A protein surface that mixes glutamines, leucines and exposed backbone poses a double chemical problem: a binder must cover the nonpolar groups while replacing the hydrogen bonds that the polar ones made with water. The transcriptional regulator MgsR from Gammaproteobacteria presented such a site, spread over helices, loops and a strand.

The target sequence was: MTAILYGIKNCDTVKKARRFLENNNINYQFHDFRQEGISTQLITGWCQLTSWENLLNKRSRTYRELADSIKNNINETSIIQLVCEQPTLIKRPVLSYQGQLYIGYSDKEYQEIFSHA

The starting antibody Fv was: VH: EVQLLESGGGLVQPGGSLRLSCAASGFTFSKYQMSWVRQAPGKGLEWVSSISASGSRTYYADSVKGRFTISRDNSKNTLYLQMNSLRAEDTAVYYCARDDVNDIPGAYYMGVWGQGTTVTVSS VL: QAVLTQPASLSASPGASASLTCTLRSGYNVGRFIMYWYQQKPGSPPQYLLRYNLDGSKQQGSGVPSRFSGSKDASANAGILLISGLQSEDEADYYCMILKQMVFVFGGGTKLTVL

Structure prediction before any mutation:
């Protein structure tokens, strides 16, 4: 199964993840949220594997700038629309590999994911 | 061809333990998530547990959490289920299943099933 | 209560069609789930039949006849397995399934009798 890395091209953690994959000769596809967007089907599918709370980047400027009425009422339904409108609400990178979803980047975790690739 | 073969079932008293094994052949075992699904006599299917391809992530039905441990040995192409503190309601045929991933992100289905091994928990 | 509800039994004549429903509990939206279907004949393990994806596309399991198809009925909050041109070998138990946060949930199953 081919790895898919999701994120925003100029994000530092996404760049680190891409560098790791390229340095280790891992075949992967990159999905840039700003170029290709985020479909409702993509986010709904990810919610089959993890919770929407795990996907939400509460440290982003985009999140902090949301009205309090929106922040206090986020749920699975509203997050799908919010993320499609403002992709920077999603933690990044997101790696889809061997049916698993890995959120964020650390050297240690990526070494463990690809230790027998 | 692709095959899954369960073993290790038997008769056990309540509170006892059993270890089930599932031998895989005909595919690259280490690339697939695996599951256990059980079926009590005359009843429907109940998912029990799943384990990721690397073995780094495990998932359990609430009914078995804390009592059952799923594991795998990718060098031996074998999936395991350690069942402790067995109860009468654990009596079932236990199926090993290979979880196939489709082209749509976030989708798993059980595309390959074994023949099952029977566990009977009875005084 | 049960997340997925299926009728316990259904009968239909050879050559007819059978429509097997799988209803999600209130609080679940069938449009948010891939609906999977499995067949189990007496004495045999289950077999994957097909799925109805989030985008409305379908995927048939290997060797599954085209007379098996899937759909959703949003107003009933249900997935549907349609079997047309019923044959005697279609007599089996049929299970629906969804996946939520890596938890697999099966329906209780429908016994289809072909009379």
């Amino acid at each position: 199964m081919t790895a898919i890395l999701y994120g925003i091209k100029n994000c530092d953690t996404v760049k680190k993840a891409r560098r790791f994959l390229e340095n280790n000769n891992i075949n992967y596809q990159f999905h840039d949220f700003r170029q290709e967007g985020i479909s409702t089907q993509l986010i709904t599918g990810w919610c089959q594997l993890t919770s929407w709370e795990n996907l939400l980047n509460k440290r982003s400027r985009t999140y902090r700038e949301l009205a309090d009425s929106i922040k206090n009422n986020i749920n699975e339904t509203s997050i799908i629309q919010l993320v499609c409108e403002q992709p920077t609400l999603i933690k990044r990178p997101v790696l889809s590999y061997q049916g698993q979803l890995y959120i964020g980047y650390s050297d240690k975790e990526y070494q463990e994911i690809f230790s027998h690739a | 061809e692709v095959q899954l073969l369960e073993s290790g079932g038997g008769l056990v008293q309540p509170g006892g333990s059993l270890r089930l094994s599932c031998a895989a052949s005909g595919f690259t075992f280490s690339k697939y998530q695996m599951s256990w699904v059980r079926q009590a006599p005359g009843k429907g299917l109940e998912w029990v547990s799943s384990i990721s391809a690397s073995g780094s992530r495990t998932y359990y039905a609430d009914s078995v959490k804390g009592r059952f441990t799923i594991s795998r040995d990718n060098s031996k192409n074998t999936l395991y289920l350690q069942m402790n503190s067995l109860r009468a309601e654990d009596t079932a045929v236990y199926y090993c299943a290979r979880d196939d991933v489709n082209d749509i992100p976030g989708a798993y289905y059980m595309g390959v099933w074994g023949q099952g091994t029977t566990v009977t928990v009875s005084s | 209560q049960a997340v997925l509800t299926q009728p316990a039994s259904l009968s239909a004549s050879p050559g007819a069609s059978a429509s097997l429903t799988c209803t999600l509990r209130s609080g679940y939206n069938v449009g948010r789930f891939i609906m999977y279907w499995y067949q189990q004949k007496p004495g045999s393990p289950p077999q994957y039949l097909l799925r109805y994806n989030l985008d409305g596309s379908k995927q048939q399991g290997s060797g599954v006849p085209s007379r098996f198809s899937g759909s959703k009925d949003a107003s009933a909050n249900a997935g549907i397995l349609l079997i047309s041109g019923l044959q005697s070998e279609d007599e089996a138990d049929y299970y629906c399934m969804i996946l939520k946060q890596m938890v697999f949930v099966f329906g209780g199953g429908t016994k289809l009798t072909v009379l």

Its variants were ranked one at a time, with residues numbered sequentially along each chain rather than by an antibody scheme. All structures and effects on binding described here were computed, and none was measured in a laboratory.

The first design carried heavy-chain Arg57→Gln. In CDR-H2, the arginine had hydrogen-bonded to target Gln100 and the backbone of Leu101 while lying against Tyr102. The variant was expected to be a much weaker binder than the start. It could not be placed reliably, but glutamine was probably too short to serve all these partners.

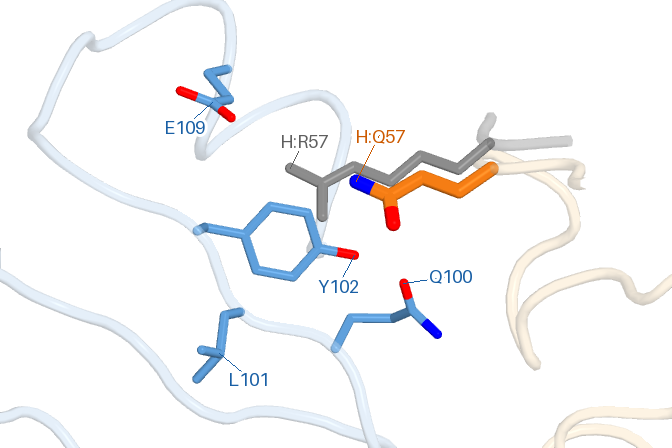
Heavy-chain Arg57→Gln is shown with target Gln100, Leu101, Tyr102 and Glu109, the old side chain gray, the new one orange and the target residues blue. Each close-up shows one of several predicted models, with close polar atoms joined by dashes; the text goes by what most predictions agree on, which may be fewer bonds.

Light-chain Leu54→Gln altered a CDR-L2 residue that rested on target Thr44. A much weaker binder was expected, and its position on the target was uncertain. An amide may have been a poor substitute for hydrocarbon against this helix, since it is costly to strip of water.

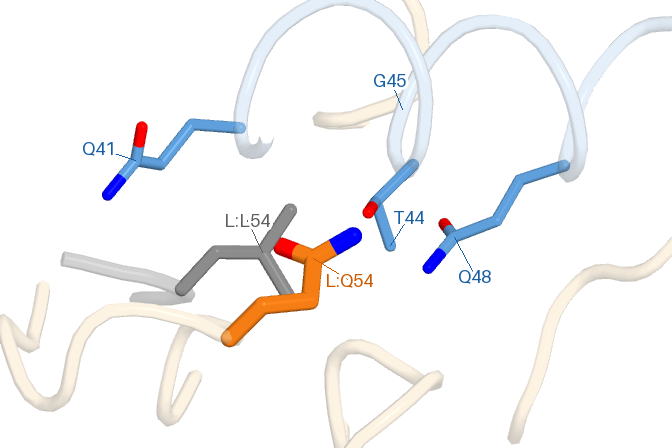
Light-chain Leu54→Gln is shown with target Gln41, Thr44, Gly45 and Gln48.

Light-chain Met102→Tyr replaced a CDR-L3 residue that touched target Leu49 and shared a backbone hydrogen bond with Gln48. This design was expected to be a far weaker binder. No dependable structure emerged, though a rigid ring plausibly fitted badly where methionine could bend.

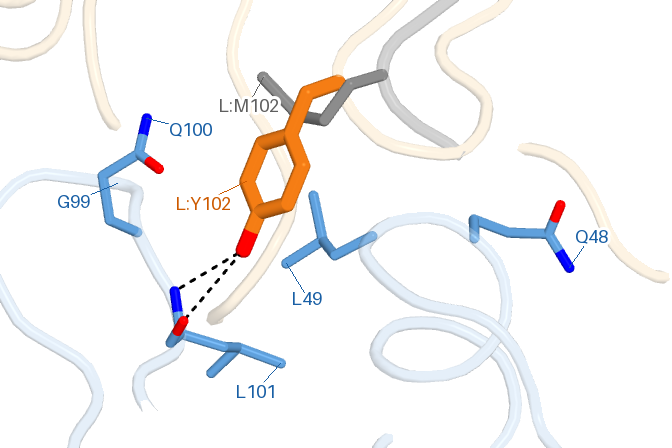
Light-chain Met102→Tyr appears beside target Gln48, Leu49 and Gly99 to Leu101.

Light-chain Met102→Gln put a flexible side chain of similar size at the same contact with target Leu49. It too was expected to be a much weaker binder, with its contacts unresolved. Methionine's nonpolar character therefore seemed to matter as well as its shape.

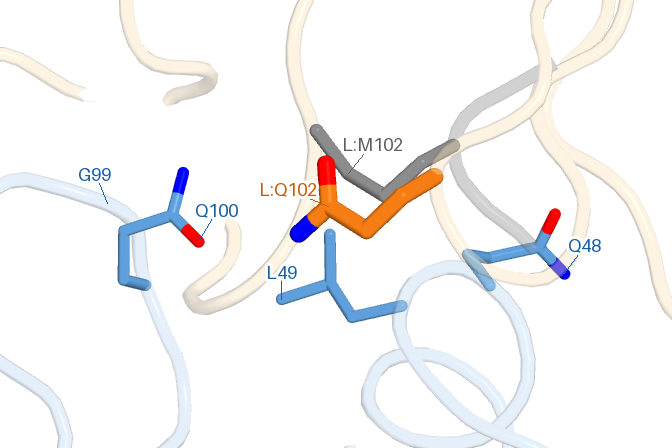
Light-chain Met102→Gln appears beside target Gln48, Leu49, Gly99 and Gln100.

Light-chain Asp55→Pro changed a CDR-L2 residue that only grazed target Gln41. The expectation was a much weaker binder, with no trustworthy placement. So faint a contact hardly explained this, but proline restricts the backbone and may have distorted the loop carrying light-chain Leu54.

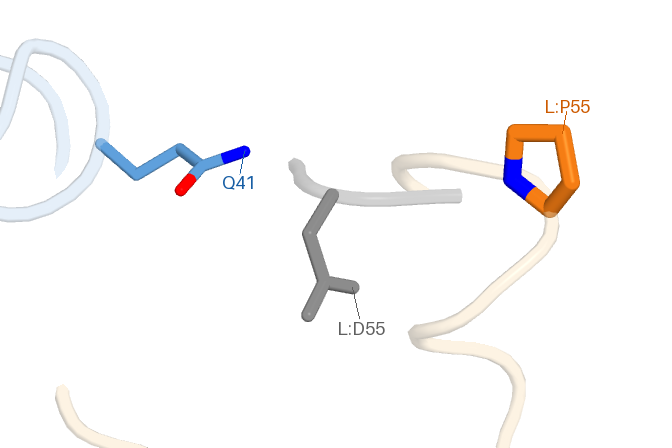
Light-chain Asp55→Pro is overlaid on the earlier design's pose near target Gln41.

Light-chain Gln101→Asn shortened a CDR-L3 residue that lay against target Thr50 and Ser51 and bonded, backbone to backbone, with Gln48. It was expected to be a comparable binder and was not kept. Asparagine retained the Gln48 bond and Ser51 contact, lost Thr50, and hydrogen-bonded to the Ser51 backbone, apparently an even trade.

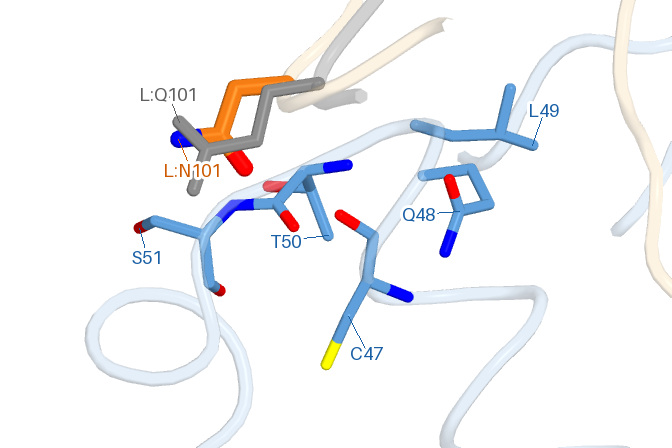
Light-chain Gln101→Asn is drawn with target Cys47 through Ser51.

Light-chain Met102→Arg introduced a positive charge where methionine had met target Leu49. A far weaker binder was expected. The complex was poorly defined, but charge beside leucine probably carried a desolvation cost. Like tyrosine and glutamine, arginine brought a polar group to a position that seemed to prefer none.

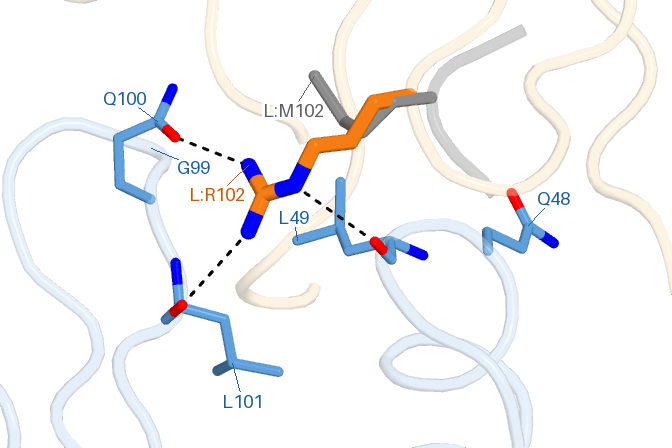
Light-chain Met102→Arg is drawn with target Gln48, Leu49 and Gly99 to Leu101.

Heavy-chain Lys31→Leu removed a charge from CDR-H1, where lysine had only brushed target Gln98. The design was expected to be about as strong a binder as the start and was set aside. Leucine stayed equally peripheral, which may explain the tolerance, although heavy-chain Pro105 gained contact with target Gly45.

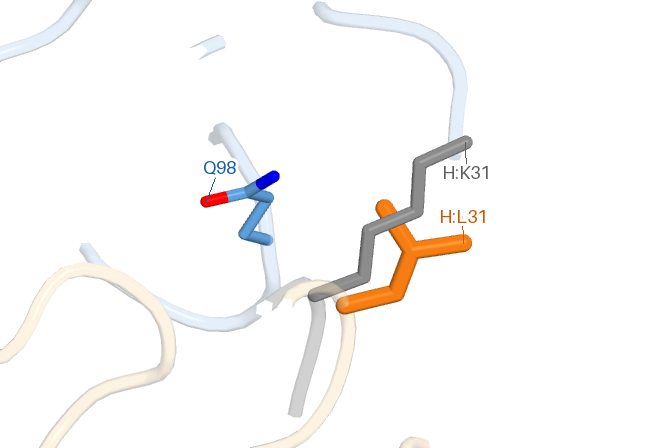
Heavy-chain Lys31→Leu is shown near target Gln98.

Light-chain Leu99→Val trimmed a CDR-L3 side chain that leaned on target Gln48. This was expected to be a much weaker binder, and its arrangement remained unclear. Valine is also nonpolar, but it is shorter and branches nearer the backbone, so it may have left a gap.

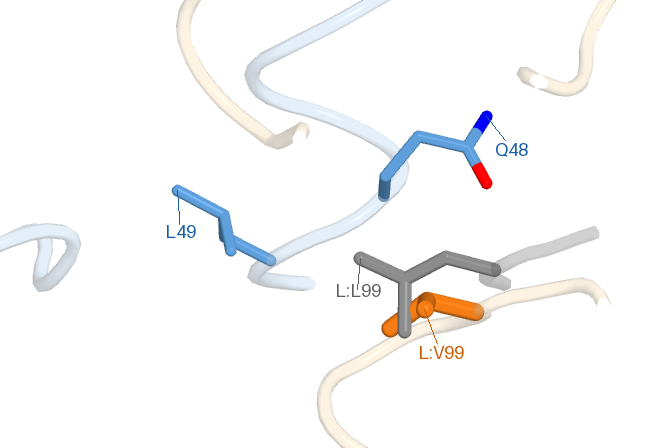
Light-chain Leu99→Val is shown near target Gln48 and Leu49.

Heavy-chain Arg57→Lys preserved the charge of the residue spanning target Gln100, Leu101 and Tyr102. A much weaker binder was expected, without a reliable model of its contacts. Charge alone seemed insufficient, perhaps because lysine lacks arginine's flat guanidinium group and its spread of hydrogen-bond donors.

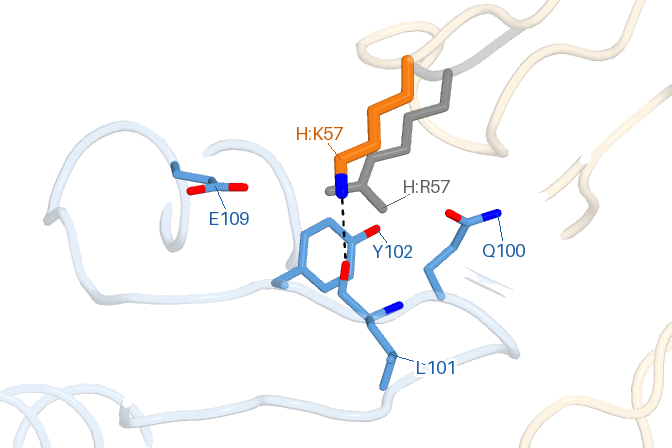
Heavy-chain Arg57→Lys appears with target Gln100, Leu101, Tyr102 and Glu109.

Heavy-chain Arg57→Met offered the same target strand a long, uncharged side chain. This design was also expected to be a far weaker binder than the start, which remained the best design so far. Its placement was doubtful, but methionine's inability to replace arginine's hydrogen bonds was a likely cause.

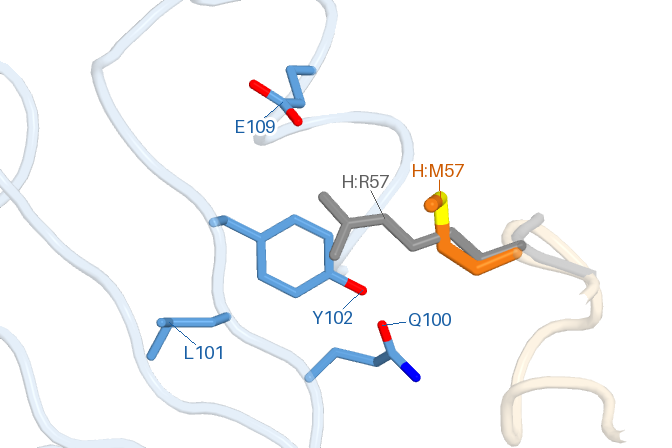
Heavy-chain Arg57→Met is overlaid on the earlier design's pose with target Gln100, Leu101, Tyr102 and Glu109.

Light-chain Arg32→Leu changed a CDR-L1 residue that touched target Thr44 and Ile80 and hydrogen-bonded through its backbone to Gln48. It was expected to be a stronger binder and became the best design so far. Leucine kept the backbone bond and Thr44 contact but not Ile80, while heavy-chain Pro105 met target Gly45. This arginine's charge had no evident partner, so a compact nonpolar group may have been cheaper to bury.

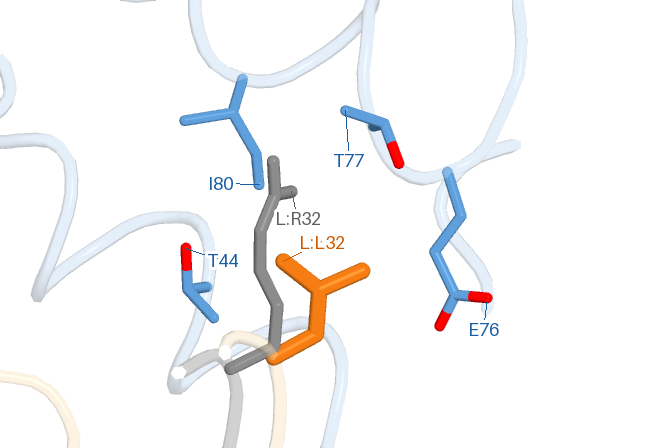
Light-chain Arg32→Leu appears with target Thr44, Glu76, Thr77 and Ile80.

On that background, heavy-chain Ala107→Val enlarged a CDR-H3 residue with no persistent target contact. A stronger binder was expected, and the edit was carried forward. Valine made no lasting contact either, and heavy-chain Pro105 lost touch with target Gly45, so the contacts did not explain the gain. The branched side chain may have steadied the loop.

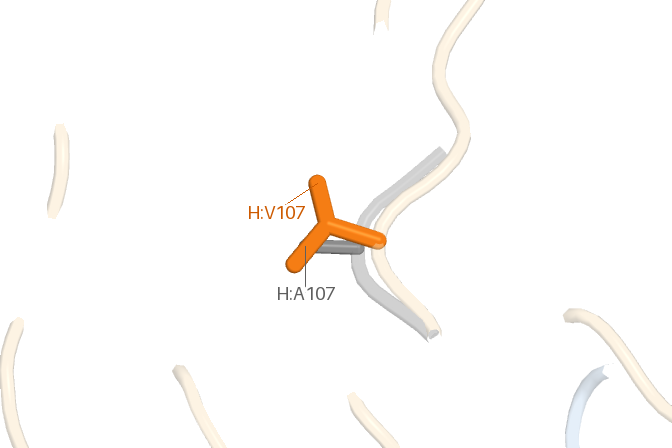
Heavy-chain Ala107→Val is shown with no target residue near enough to draw.

With both edits in place, light-chain Leu99→Phe put a ring where leucine had originally met target Gln48. This design was expected to be a stronger binder still and became the best design so far. Phenylalanine lay against target Leu49. Elsewhere, heavy-chain Ala53 regained contact with target Gln98, heavy-chain Ser54 reached target Ile113, and heavy-chain Arg57 formed a salt bridge with target Glu109. In exchange, light-chain Leu32 left target Thr44, and light-chain Met102 lost its backbone bond to target Gln48. Taken with the valine result, this suggested that bulk here filled space and slightly reseated the antibody.

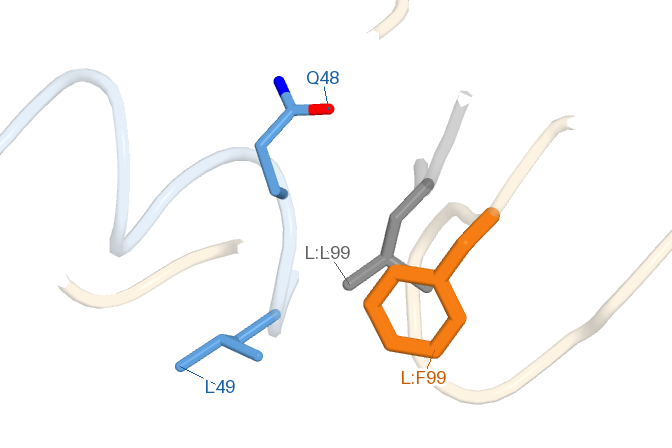
Light-chain Leu99→Phe is drawn beside target Gln48 and Leu49.

Light-chain Lys100→Phe replaced the neighboring lysine, which rested on target Gln48 and formed a salt bridge with Glu76. Against the best design so far, it was expected to be a much weaker binder. No clear binding geometry emerged, but leaving the glutamate without its positive partner was a plausible cost.

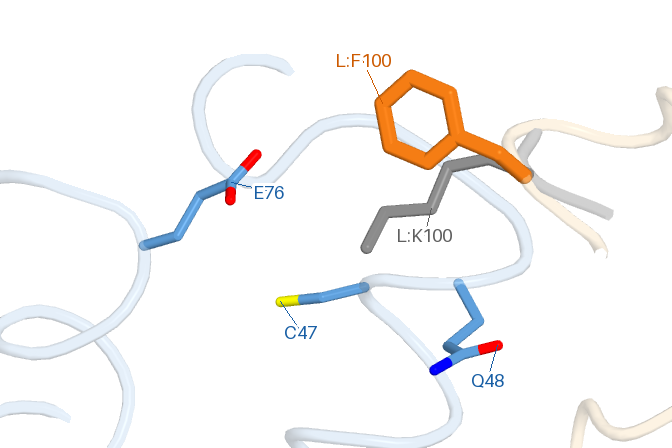
Light-chain Lys100→Phe is drawn beside target Cys47, Gln48 and Glu76.

Heavy-chain Arg57→Tyr exchanged a residue that now engaged target Glu109 as well as Gln100, Leu101 and Tyr102. A far weaker binder was expected. Of these partners, tyrosine kept only Tyr102. Light-chain Asp55 gained contact with target Gln41, but heavy-chain Ser54 lost target Ile113, and heavy-chain Pro105 lost its on-and-off contact with target Gly45. Packing apparently could not replace arginine's polar network, consistent with the glutamine, lysine and methionine designs.

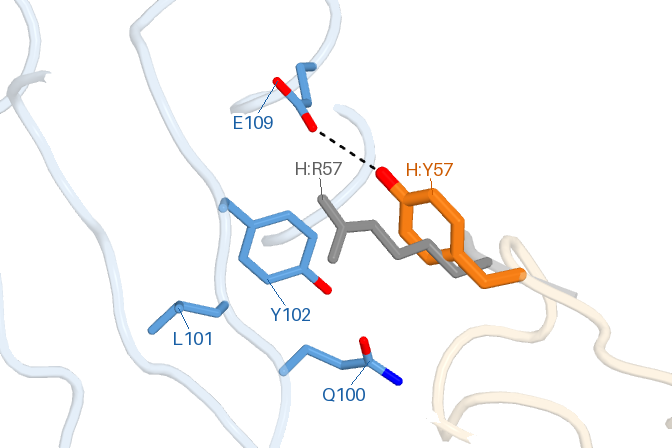
Heavy-chain Arg57→Tyr is shown with target Gln100, Leu101, Tyr102 and Glu109.

The best design overall combined light-chain Arg32→Leu + heavy-chain Ala107→Val + light-chain Leu99→Phe. It was expected to be a much stronger binder than the start, and its interface was predicted with confidence.

Its sequence was: VH: EVQLLESGGGLVQPGGSLRLSCAASGFTFSKYQMSWVRQAPGKGLEWVSSISASGSRTYYADSVKGRFTISRDNSKNTLYLQMNSLRAEDTAVYYCARDDVNDIPGVYYMGVWGQGTTVTVSS VL: QAVLTQPASLSASPGASASLTCTLRSGYNVGLFIMYWYQQKPGSPPQYLLRYNLDGSKQQGSGVPSRFSGSKDASANAGILLISGLQSEDEADYYCMIFKQMVFVFGGGTKLTVL

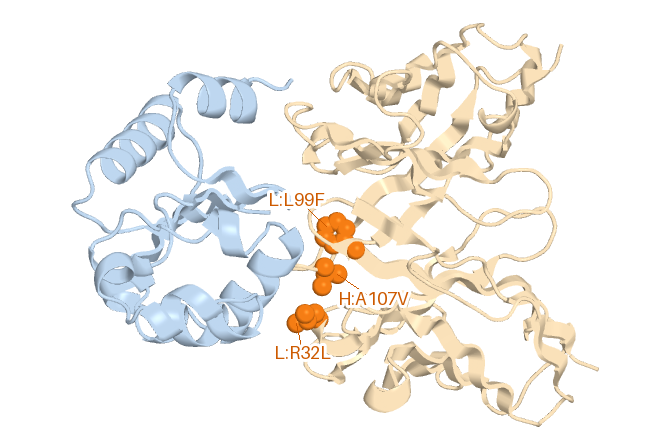
The whole final complex is shown with the target pale blue, the binder pale orange and the side chains that differ from the start as orange spheres.

The predictions favored a binder that held two patches. At the target strand, they called for heavy-chain Arg57, which combined reach, charge and hydrogen bonding, while heavy-chain Gln33 and Tyr59 also bonded to target Gln100. Along the target helix from Thr44 to Leu49, they favored nonpolar light-chain side chains: leucine at 54, a large ring at 99 and flexible methionine at 102. Heavy-chain Pro105 and Tyr108 also covered this helix, although neither was varied.

Around these patches, the predictions preferred leucine at light-chain 32, valine at heavy-chain 107, and light-chain Lys100 opposite target Glu76. Heavy-chain 31 tolerated leucine, and light-chain 101 tolerated asparagine with its backbone bond intact. The edits to avoid, as modelled, were replacing heavy-chain Arg57 and, on the light chain, adding polar groups at 54 or 102, placing proline at 55, shrinking 99, or trading the charge at 100 for a ring.